# Fitting a nanobody to dTTP/UTP pyrophosphatase

The surface our nanobody covers on dTTP/UTP pyrophosphatase is mostly helical, with contributions from a strand and loops, and it mixes charged and hydrophobic side chains. What would you place against it?

Target sequence: MLILASNSPRRKKLLEDAGVRFKVVSKPTDETVKERLKPEDYVMHLSLKKANEVFVDYTEDVVVAADTIVVYNGEILGKPVDEDHAFKMLKMLKAERHEVYTGVTIMSKDKQKTFYSVSEVWMKEYSELQILEYIKTGEPLDKAGAYAIQGLGEQLVDHFSGDFFTIVGLPLKQLLTELKTFDY

Starting nanobody: EVQLVESGGGVVQPGRSLRLSCAASGFDIDHYVMHWVRQAPGKGLEWIGNIGIVGAADYNPSLKSLVTISRDDSTNTLYLQMNSLRAEDTAIYYCARESDFGDSSSDIESLDYWGKGTLVTVSS

The two are predicted to dock like this:
């Protein structure tokens, strides 16, 4: 059985839309990282940690976990802690370029693969009122960088370069290719 | 702005084939599940089929042998090939995009953007 170790509705939807049969099992994860890591290593480390936490109870299954971050000026932007933090994040990203990294771990009892994907995103010159209206929707509060490209946050994005699904939260094409080598 | 524009409709004789196109703009067609739906005169909407984000198509069982859905990602265009057309295939044909929150095997209610439709009339 394939297990998605994520509560992300967007990751669930992507696997569903790809026609993949799976179930969702996730555990709260301490995302504290003691070491200062490069963005690619950070997302790969957390995806591995999330996969391990579920895999200990599902050792006969294949577990897929992922972690997504927004990187602006070399700084990792996580999920906002509240609406004020979301406002500050969106104000910081306004009319700027940032990167979105997604790390993925596929784990079974016989093998394990961890990889990452990176895309670039350019934000529009939106107003503070547009930020406030977007925050009122509630959409930004569980998203890295306080926005979702596949949703209401699309209106804040000018354009992107690279894999769209990496920005959504799961590099689907690469994931499906790697999954062909796993027995589930 | 998301737009869907169907074309290729018209009057066609029974037994002929017809290929409909749906030009998409404002989004990349391979990022969403795309659907074909039709409405015959005086009838409700009938789901024809869809094509998933990795290119696998699924069809209404009653139409499965008569239709093929494909897309060309480089031209951002969805296609519906219809064969052996019958008078009952006379309808307005719509393309539609599945919403971010819809079921992946979704019914018509999960479709957030629709084209204006193209009329196909099967008549001798």
């Amino acid at each position: 059985m394939l297990i998605l170790a994520s509560n992300s509705p967007r990751r669930k939807k992507l696997l569903e839309d790809a026609g993949v049969r799976f179930k969702v099992v996730s555990k709260p994860t301490d995302e504290t990282v003691k070491e200062r890591l490069k963005p690619e290593d950070y997302v790969m480390h957390l995806s591995l940690k999330k996969a391990n936490e579920v895999f200990v109870d599902y050792t006969e299954d294949v577990v897929v976990a992922a972690d997504t971050i927004v990187v602006y000026n070399g700084e990792i932007l996580g999920k906002p802690v509240d609406e004020d933090h979301a406002f500050k994040m969106l104000k910081m990203l306004k009319a700027e370029r940032h990167e979105v990294y997604t790390g993925v771990t596929i784990m079974s009892k016989d093998k394990q693969k961890t990889f990452y994907s990176v895309s670039e995103v350019w934000m529009k010159e939106y107003s503070e009122l547009q930020i406030l209206e977007y925050i009122k929707t509630g959409e930004p509060l569980d998203k890295a960088g306080a926005y979702a490209i596949q949703g209401l946050g699309e209106q804040l994005v000018d354009h992107f370069s690279g894999d769209f699904f990496t920005i959504v939260g799961l590099p689907l094409k690469q994931l499906l290719t790697e999954l062909k080598t796993f027995d589930y | 702005e998301v737009q869907l524009v169907e074309s290729g409709g018209g009057v066609v004789q029974p037994g002929r084939s017809l290929r409909l196109s749906c030009a998409a703009s404002g989004f990349d067609i391979d990022h969403y599940v795309m659907h074909w739906v039709r409405q015959a005169p005086g009838k409700g909407l009938e789901w024809i089929g869809n094509i998933g984000i990795v290119g696998a198509a699924d069809y209404n069982p009653s139409l499965k042998s008569l239709v093929t859905i494909s897309r060309d990602d480089s031209t951002n265009t969805l296609y519906l090939q219809m064969n052996s057309l019958r008078a009952e295939d006379t309808a307005i044909y719509y393309c539609a995009r599945e919403s971010d929150f819809g079921d992946s095997s979704s019914d018509i209610e999960s479709l957030d953007y629709w084209g204006k439709g193209t009329l196909v009339t099967v008549s001798s």

All structures and binding changes here come from a computational model judging predicted interfaces, and none is measured. Each step makes replacements in the current lead, the best binder so far, within its binding loops, CDR1 to CDR3. Numbering runs sequentially along each chain and follows no antibody scheme.

## Step 1: H31N

The starting binder cannot be placed reliably on the target, so its contacts are unknown. Suppose we can afford only improvements: does exchanging a CDR1 histidine for the smaller asparagine qualify?

Result: It doesn't; predicted binding goes down. The pose remains uncertain and offers no explanation.

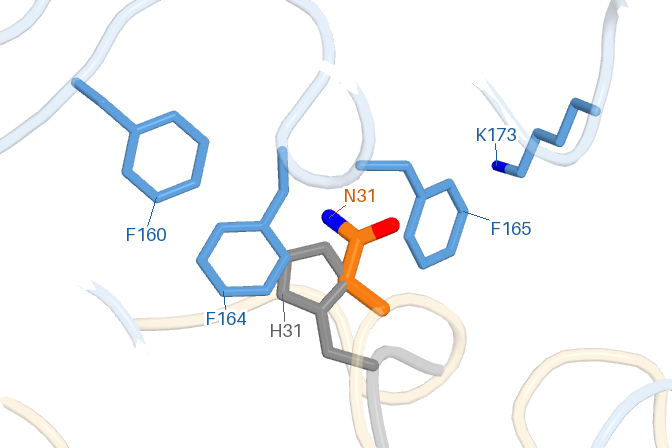
H31N with target F160, F164, F165 and K173, the old side chain in gray, the new in orange and target residues in blue. Dashes in these pictures mark polar contacts in a single prediction; a bond that most other predictions lack is treated as absent in the text.

## Step 2: D28Y

Could trading an acid for an aromatic ring in CDR1 boost binding?

Result: No, predicted binding stays about level. The binder still lacks a dependable pose, and we keep the start.

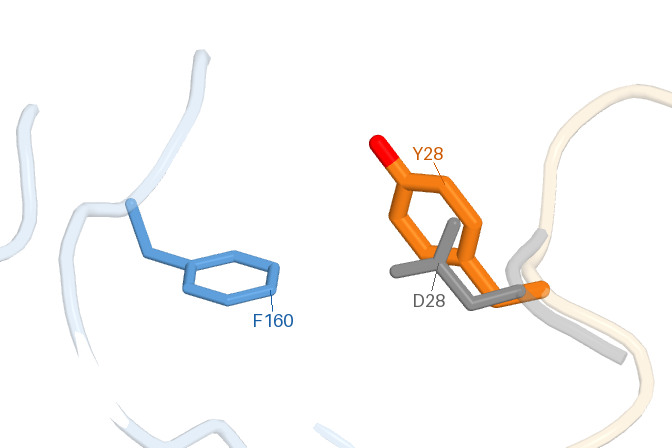
D28Y with target F160.

## Step 3: H31N + V54S + G102Y

Now CDR1 takes asparagine, CDR2 exchanges valine for polar serine, and CDR3 gains a ring. A colleague expects poorer binding; do you agree?

Result: The prediction sides with the colleague. We cannot divide the blame among the three replacements.

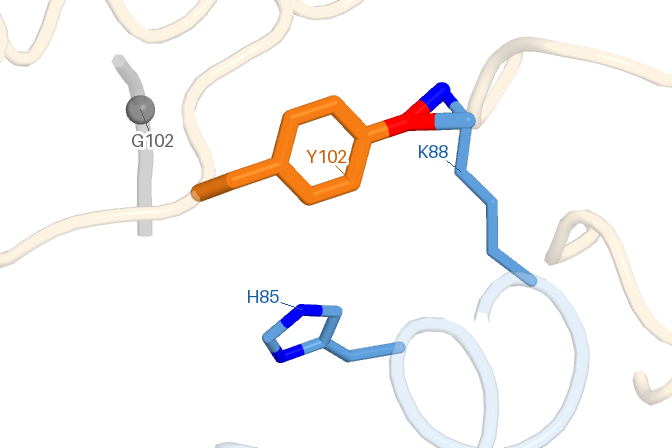
G102Y with target H85 and K88, the old binder laid onto the new pose.

## Step 4: S104F

What happens to binding when a small CDR3 serine becomes a bulky phenylalanine?

Result: It is predicted to stay roughly put. The extra hydrophobic surface does not settle the pose and is not kept.

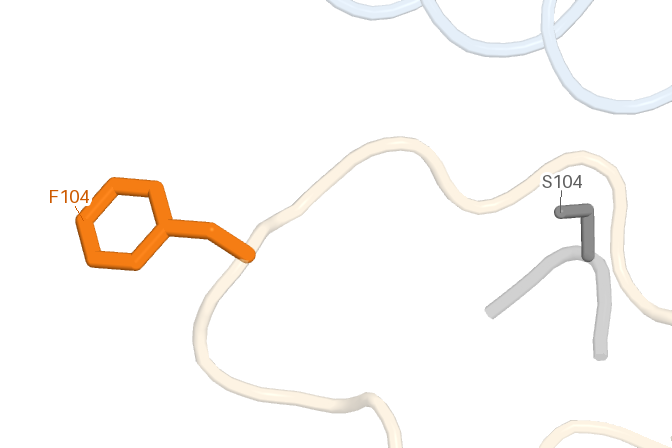
S104F, the old binder laid onto the new pose, with no target residue close enough to draw.

## Step 5: I53W + D100S + F101E

CDR2 gains a tryptophan, while CDR3 loses a ring and has its negative charge moved along one position. Can you tell me whether affinity improves?

Result: No, computed affinity drops, with no trustworthy contacts to say why.

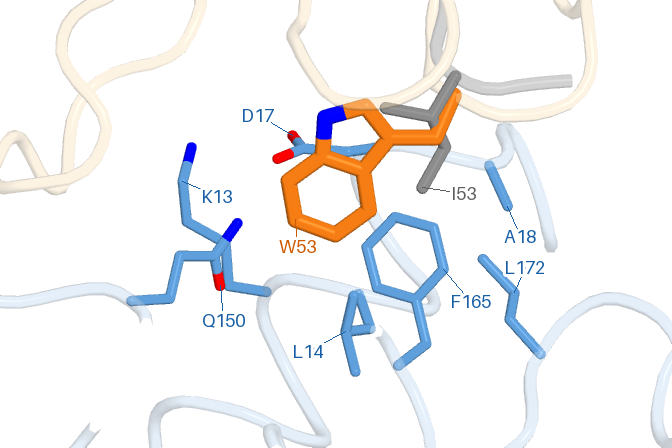
I53W with target residues including L14, D17, F165 and L172.

## Step 6: G52A + I53T + S104G

We add a methyl group and a hydroxyl at neighbouring CDR2 positions and put flexible glycine in CDR3. Does this impair binding?

Result: Yes, modelled binding is impaired. The placement stays doubtful, leaving the cause open.

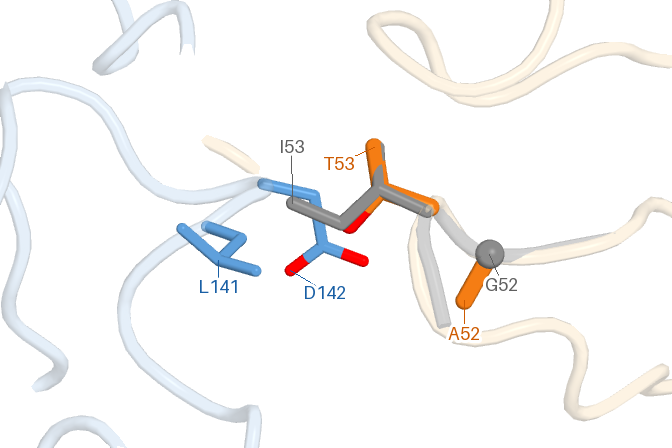
I53T and G52A with target L141 and D142, the old binder laid onto the new pose.

## Step 7: H31M + F101W + S104H

Methionine enters CDR1, and two CDR3 side chains grow. Does this variant earn a place in our budget?

Result: It doesn't; predicted binding falls, again without an interpretable pose.

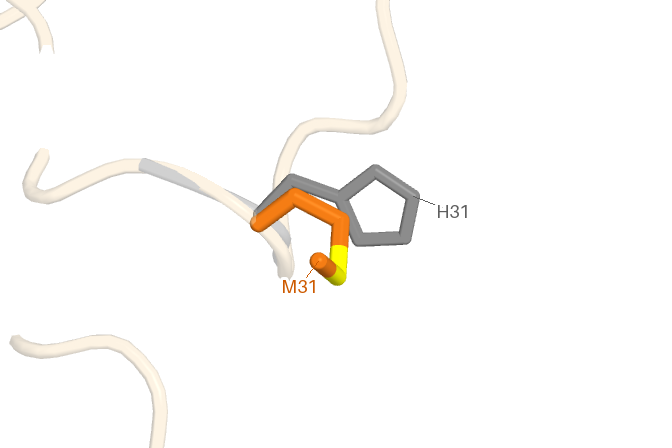
H31M, the old binder laid onto the new pose, with no target residue within drawing distance.

## Step 8: I53N

Could replacing the hydrophobic CDR2 isoleucine with a polar amide strengthen binding?

Result: No, it is expected to weaken it. This lone replacement hints that position 53 prefers hydrocarbon, though no reliable contacts support that reading. The start remains the current lead.

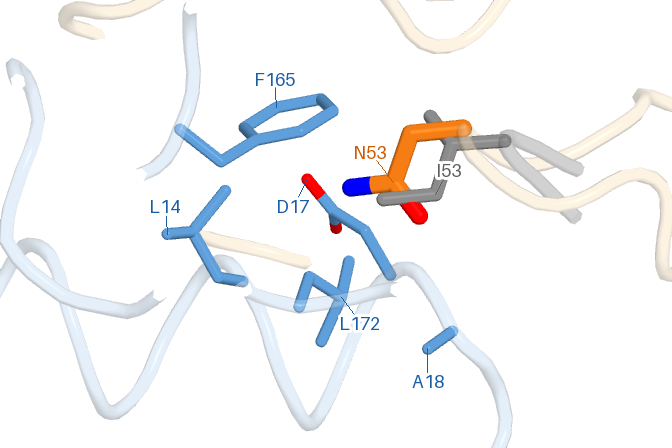
I53N with target L14, D17, A18, F165 and L172.

## Step 9: G52N

Next door, binder G52, with no side chain and no known contacts, becomes asparagine. Our colleague expects poorer binding; what is your opinion?

Result: It is predicted to bind far more strongly and becomes the current lead. A credible pose appears, with binder N52 resting against target D17. The amide may supply a small polar contact, while losing glycine may steady CDR2.

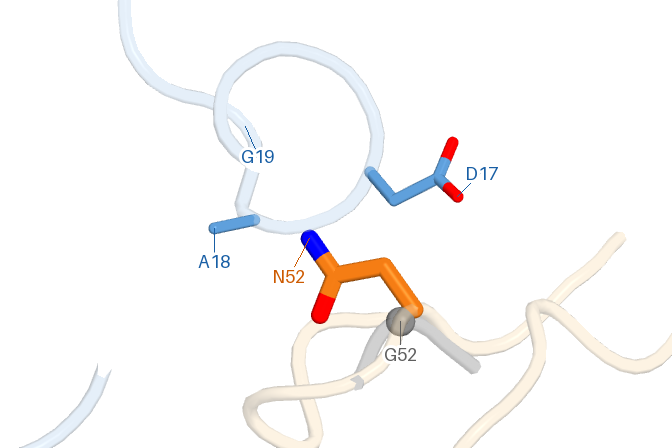
G52N with target D17, A18 and G19.

## Step 10: N52I

Binder N52 lies against target D17. What happens when it becomes a branched, nonpolar isoleucine?

Result: Predicted binding goes down, so asparagine stays. Binder I52 only grazes target D17, A18 and G19, and binder I53 loses its packing against target A18 and L172. A new salt bridge from binder R97 to target E154 apparently cannot offset the disturbed CDR2 fit.

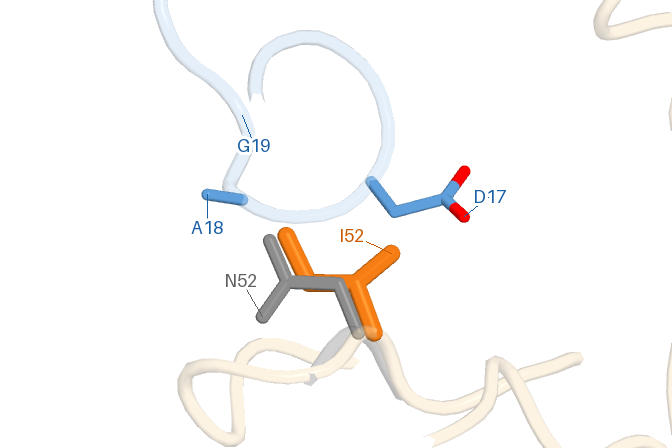
N52I with target D17, A18 and G19.

## Step 11: E98Q + D100P + F101D

In CDR3, E98 forms a salt bridge with target K13 but sits near the like charge of target D17. Binder D100 touches target Q150 and hydrogen-bonds to the target's G151 backbone, while binder F101 leans on target R10. Would you say these replacements improve affinity?

Result: Yes, computed affinity improves, and all three carry forward. Binder Q98 hydrogen-bonds to target D17. Binder P100 touches target Q150 and makes a backbone hydrogen bond to target R10, which also forms a salt bridge with binder D101. Charge pairing and a stiffer loop plausibly help, but this step isolates neither.

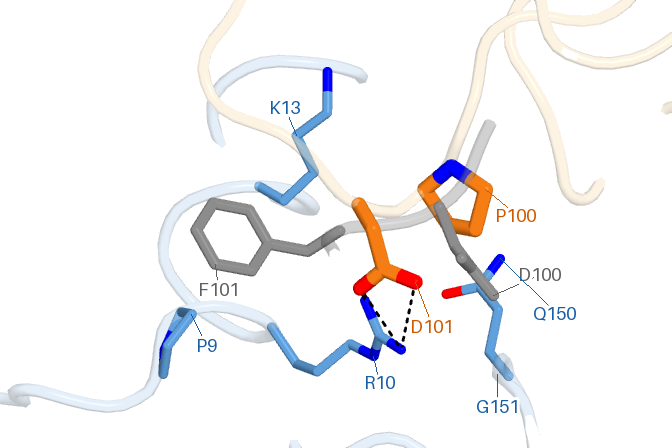
D100P and F101D with target P9, R10, K13, Q150 and G151.

## Step 12: V33R

In CDR1, V33 sits against target D17. Does a long, positively charged arginine here impair binding?

Result: Yes, predicted binding is severely impaired. Binder R33 forms a salt bridge with target D17 and hydrogen-bonds to the target's E16 backbone, but binder Q98 loses its bond to D17. Arginine probably crowds a spot that suits valine, and an attractive charge pair cannot guarantee a better interface.

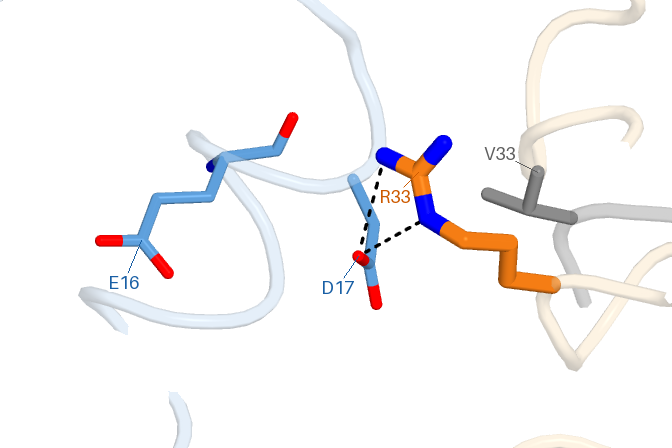
V33R with target E16 and D17.

## Step 13: Y32H + I53M + S99Y

Binder Y32 contacts target Q150, and binder S99 just brushes target K13. Binder I53 nestles against target D17, A18, F165 and L172, sharing a backbone-to-backbone hydrogen bond with D17. Does this trio qualify for our budget?

Result: It doesn't; modelled binding declines. Binder H32 scarcely reaches target Q150, binder Y99 finds no steady partner, and binder M53 gains target L14 but loses A18 and the backbone bond. Other contacts come and go, including a new salt bridge from binder D30 to target K173. Looser packing may be responsible, though no single replacement can be blamed.

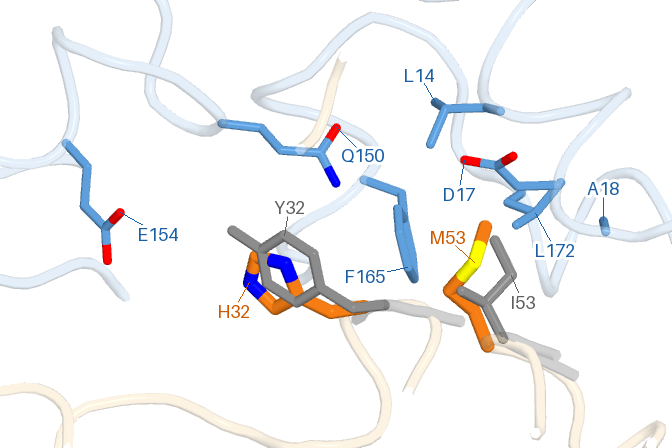
I53M and Y32H with target residues including L14, D17, Q150 and F165.

## Step 14: H31M + N52Y + D101E

In the current lead, H31 lies against target F164 and F165, and its backbone hydrogen-bonds to target Q150. Binder N52 now touches target A18, and binder D101 pairs with target R10. Could these replacements boost binding?

Result: No, predicted binding falls sharply, and the pose becomes unreliable. Tyrosine may be too large for position 52, but any of the three could contribute.

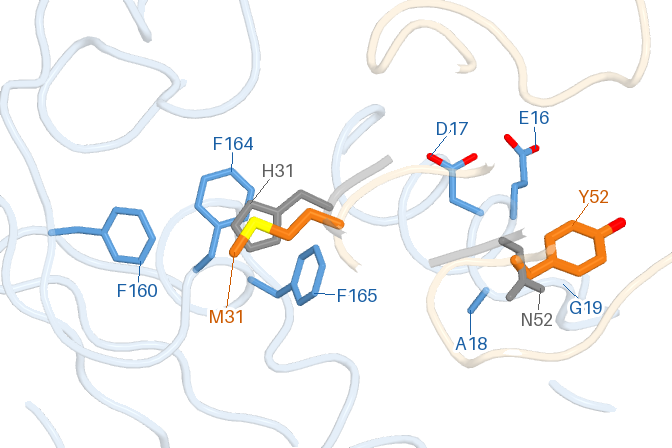
H31M and N52Y with target residues including D17, A18, F164 and F165.

## Step 15: I53V

Binder I53 spans target D17, A18, F165 and L172, and valine is one carbon shorter. Is binding poorer, as our habitual sceptic supposes?

Result: Yes, it is predicted to be poorer. Binder V53 keeps the backbone bond but no longer reaches target L172. Binder H31 also loses target F165, and binder P100 its bond to target R10. The extra carbon seems to help seat the interface, so isoleucine stays.

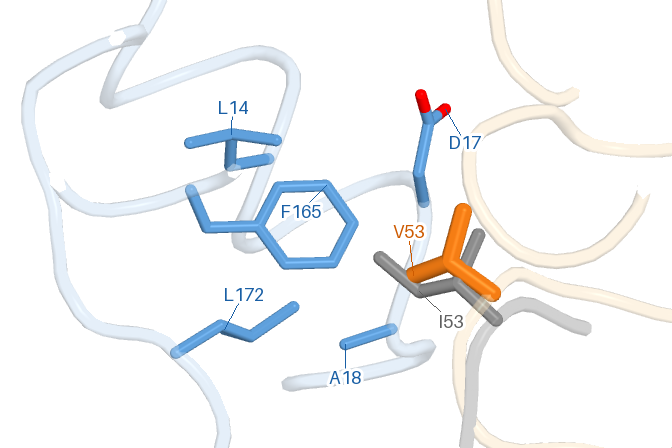
I53V with target L14, D17, A18, F165 and L172.

## Step 16: Q98E

Binder Q98 hydrogen-bonds to target D17. What happens when we restore the original glutamate?

Result: Predicted binding goes up, making this the current lead. Binder E98 regains its salt bridge with target K13, and binder N52 gains a hydrogen bond to the target's D17 backbone. These apparently outweigh the repulsion between glutamate and that nearby aspartate. The gain in step 11 therefore seems to belong to D100P + F101D.

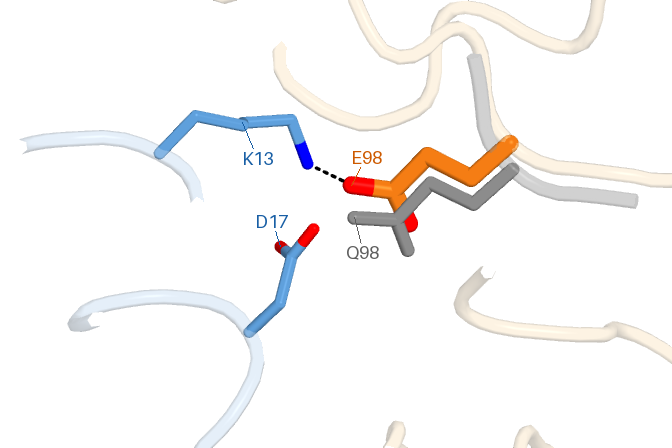
Q98E with target K13 and D17.

## Step 17: I53Y

Binder I53 still touches target A18, F165 and L172 and bonds to the target's D17 backbone. Can anyone tell me whether tyrosine improves affinity?

Result: No, computed affinity drops steeply. Binder Y53 reaches target L14 and hydrogen-bonds to target D17 and Q150, yet the backbone bond disappears, and both it and binder V54 lose target A18. The ring probably pushes CDR2 out of position.

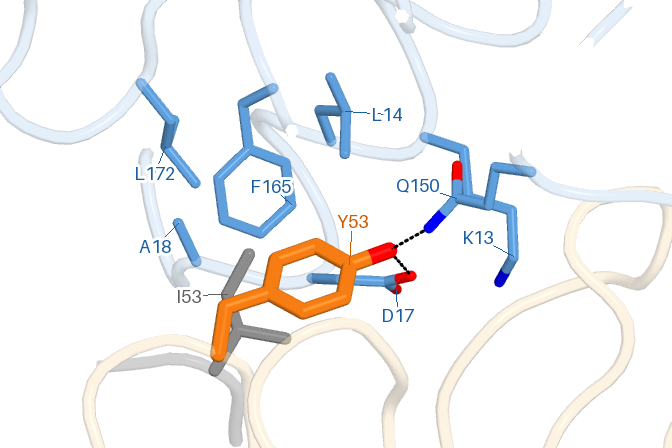
I53Y with target residues including L14, D17, A18 and Q150.

## Step 18: I53V

Binder I53 has the same partners as in step 15, but the current lead now carries E98. Does valine impair binding in this setting?

Result: Yes, and the predicted loss is large. Binder V53 again keeps the backbone bond and misses target L172, suggesting that reach matters. The contacts do not explain why the penalty is greater here.

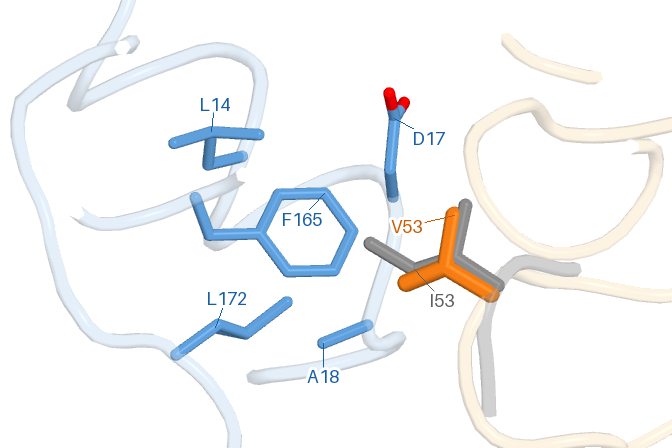
I53V with target L14, D17, A18, F165 and L172.

## What does this target want?

The best design overall comes from step 16 and differs from the start by G52N + D100P + F101D. It is predicted to bind far better than the start, with moderate confidence in its modelled interface.

Final sequence: EVQLVESGGGVVQPGRSLRLSCAASGFDIDHYVMHWVRQAPGKGLEWIGNINIVGAADYNPSLKSLVTISRDDSTNTLYLQMNSLRAEDTAIYYCARESPDGDSSSDIESLDYWGKGTLVTVSS

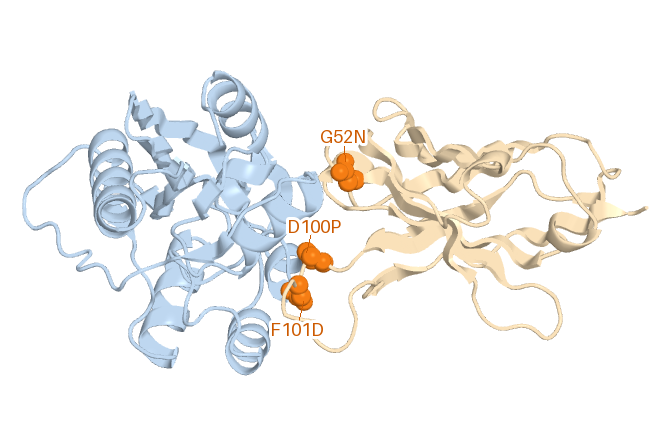
The final complex, with the target pale blue, the binder pale orange and side chains that differ from the start as orange spheres.

In CDR2, the predictions favor a small polar asparagine at 52 beside target D17, and isoleucine at 53, which reaches target A18, F165 and L172 while preserving the backbone bond. Binder V54 adds packing against target A18. In CDR1, H31 covers target F164 and F165, Y32 meets target Q150, and compact V33 fits against target D17.

In CDR3, they favor acids at 98 and 101, facing target K13 and R10 respectively, with proline at 100, although the contributions of binder P100 and D101 remain unseparated.

They argue against arginine at binder position 33, glycine or isoleucine at 52, and shorter, polar or bulky aromatic side chains at 53. On this surface, added salt bridges and hydrogen bonds appear worthwhile only when the close fit around target D17 and A18 survives.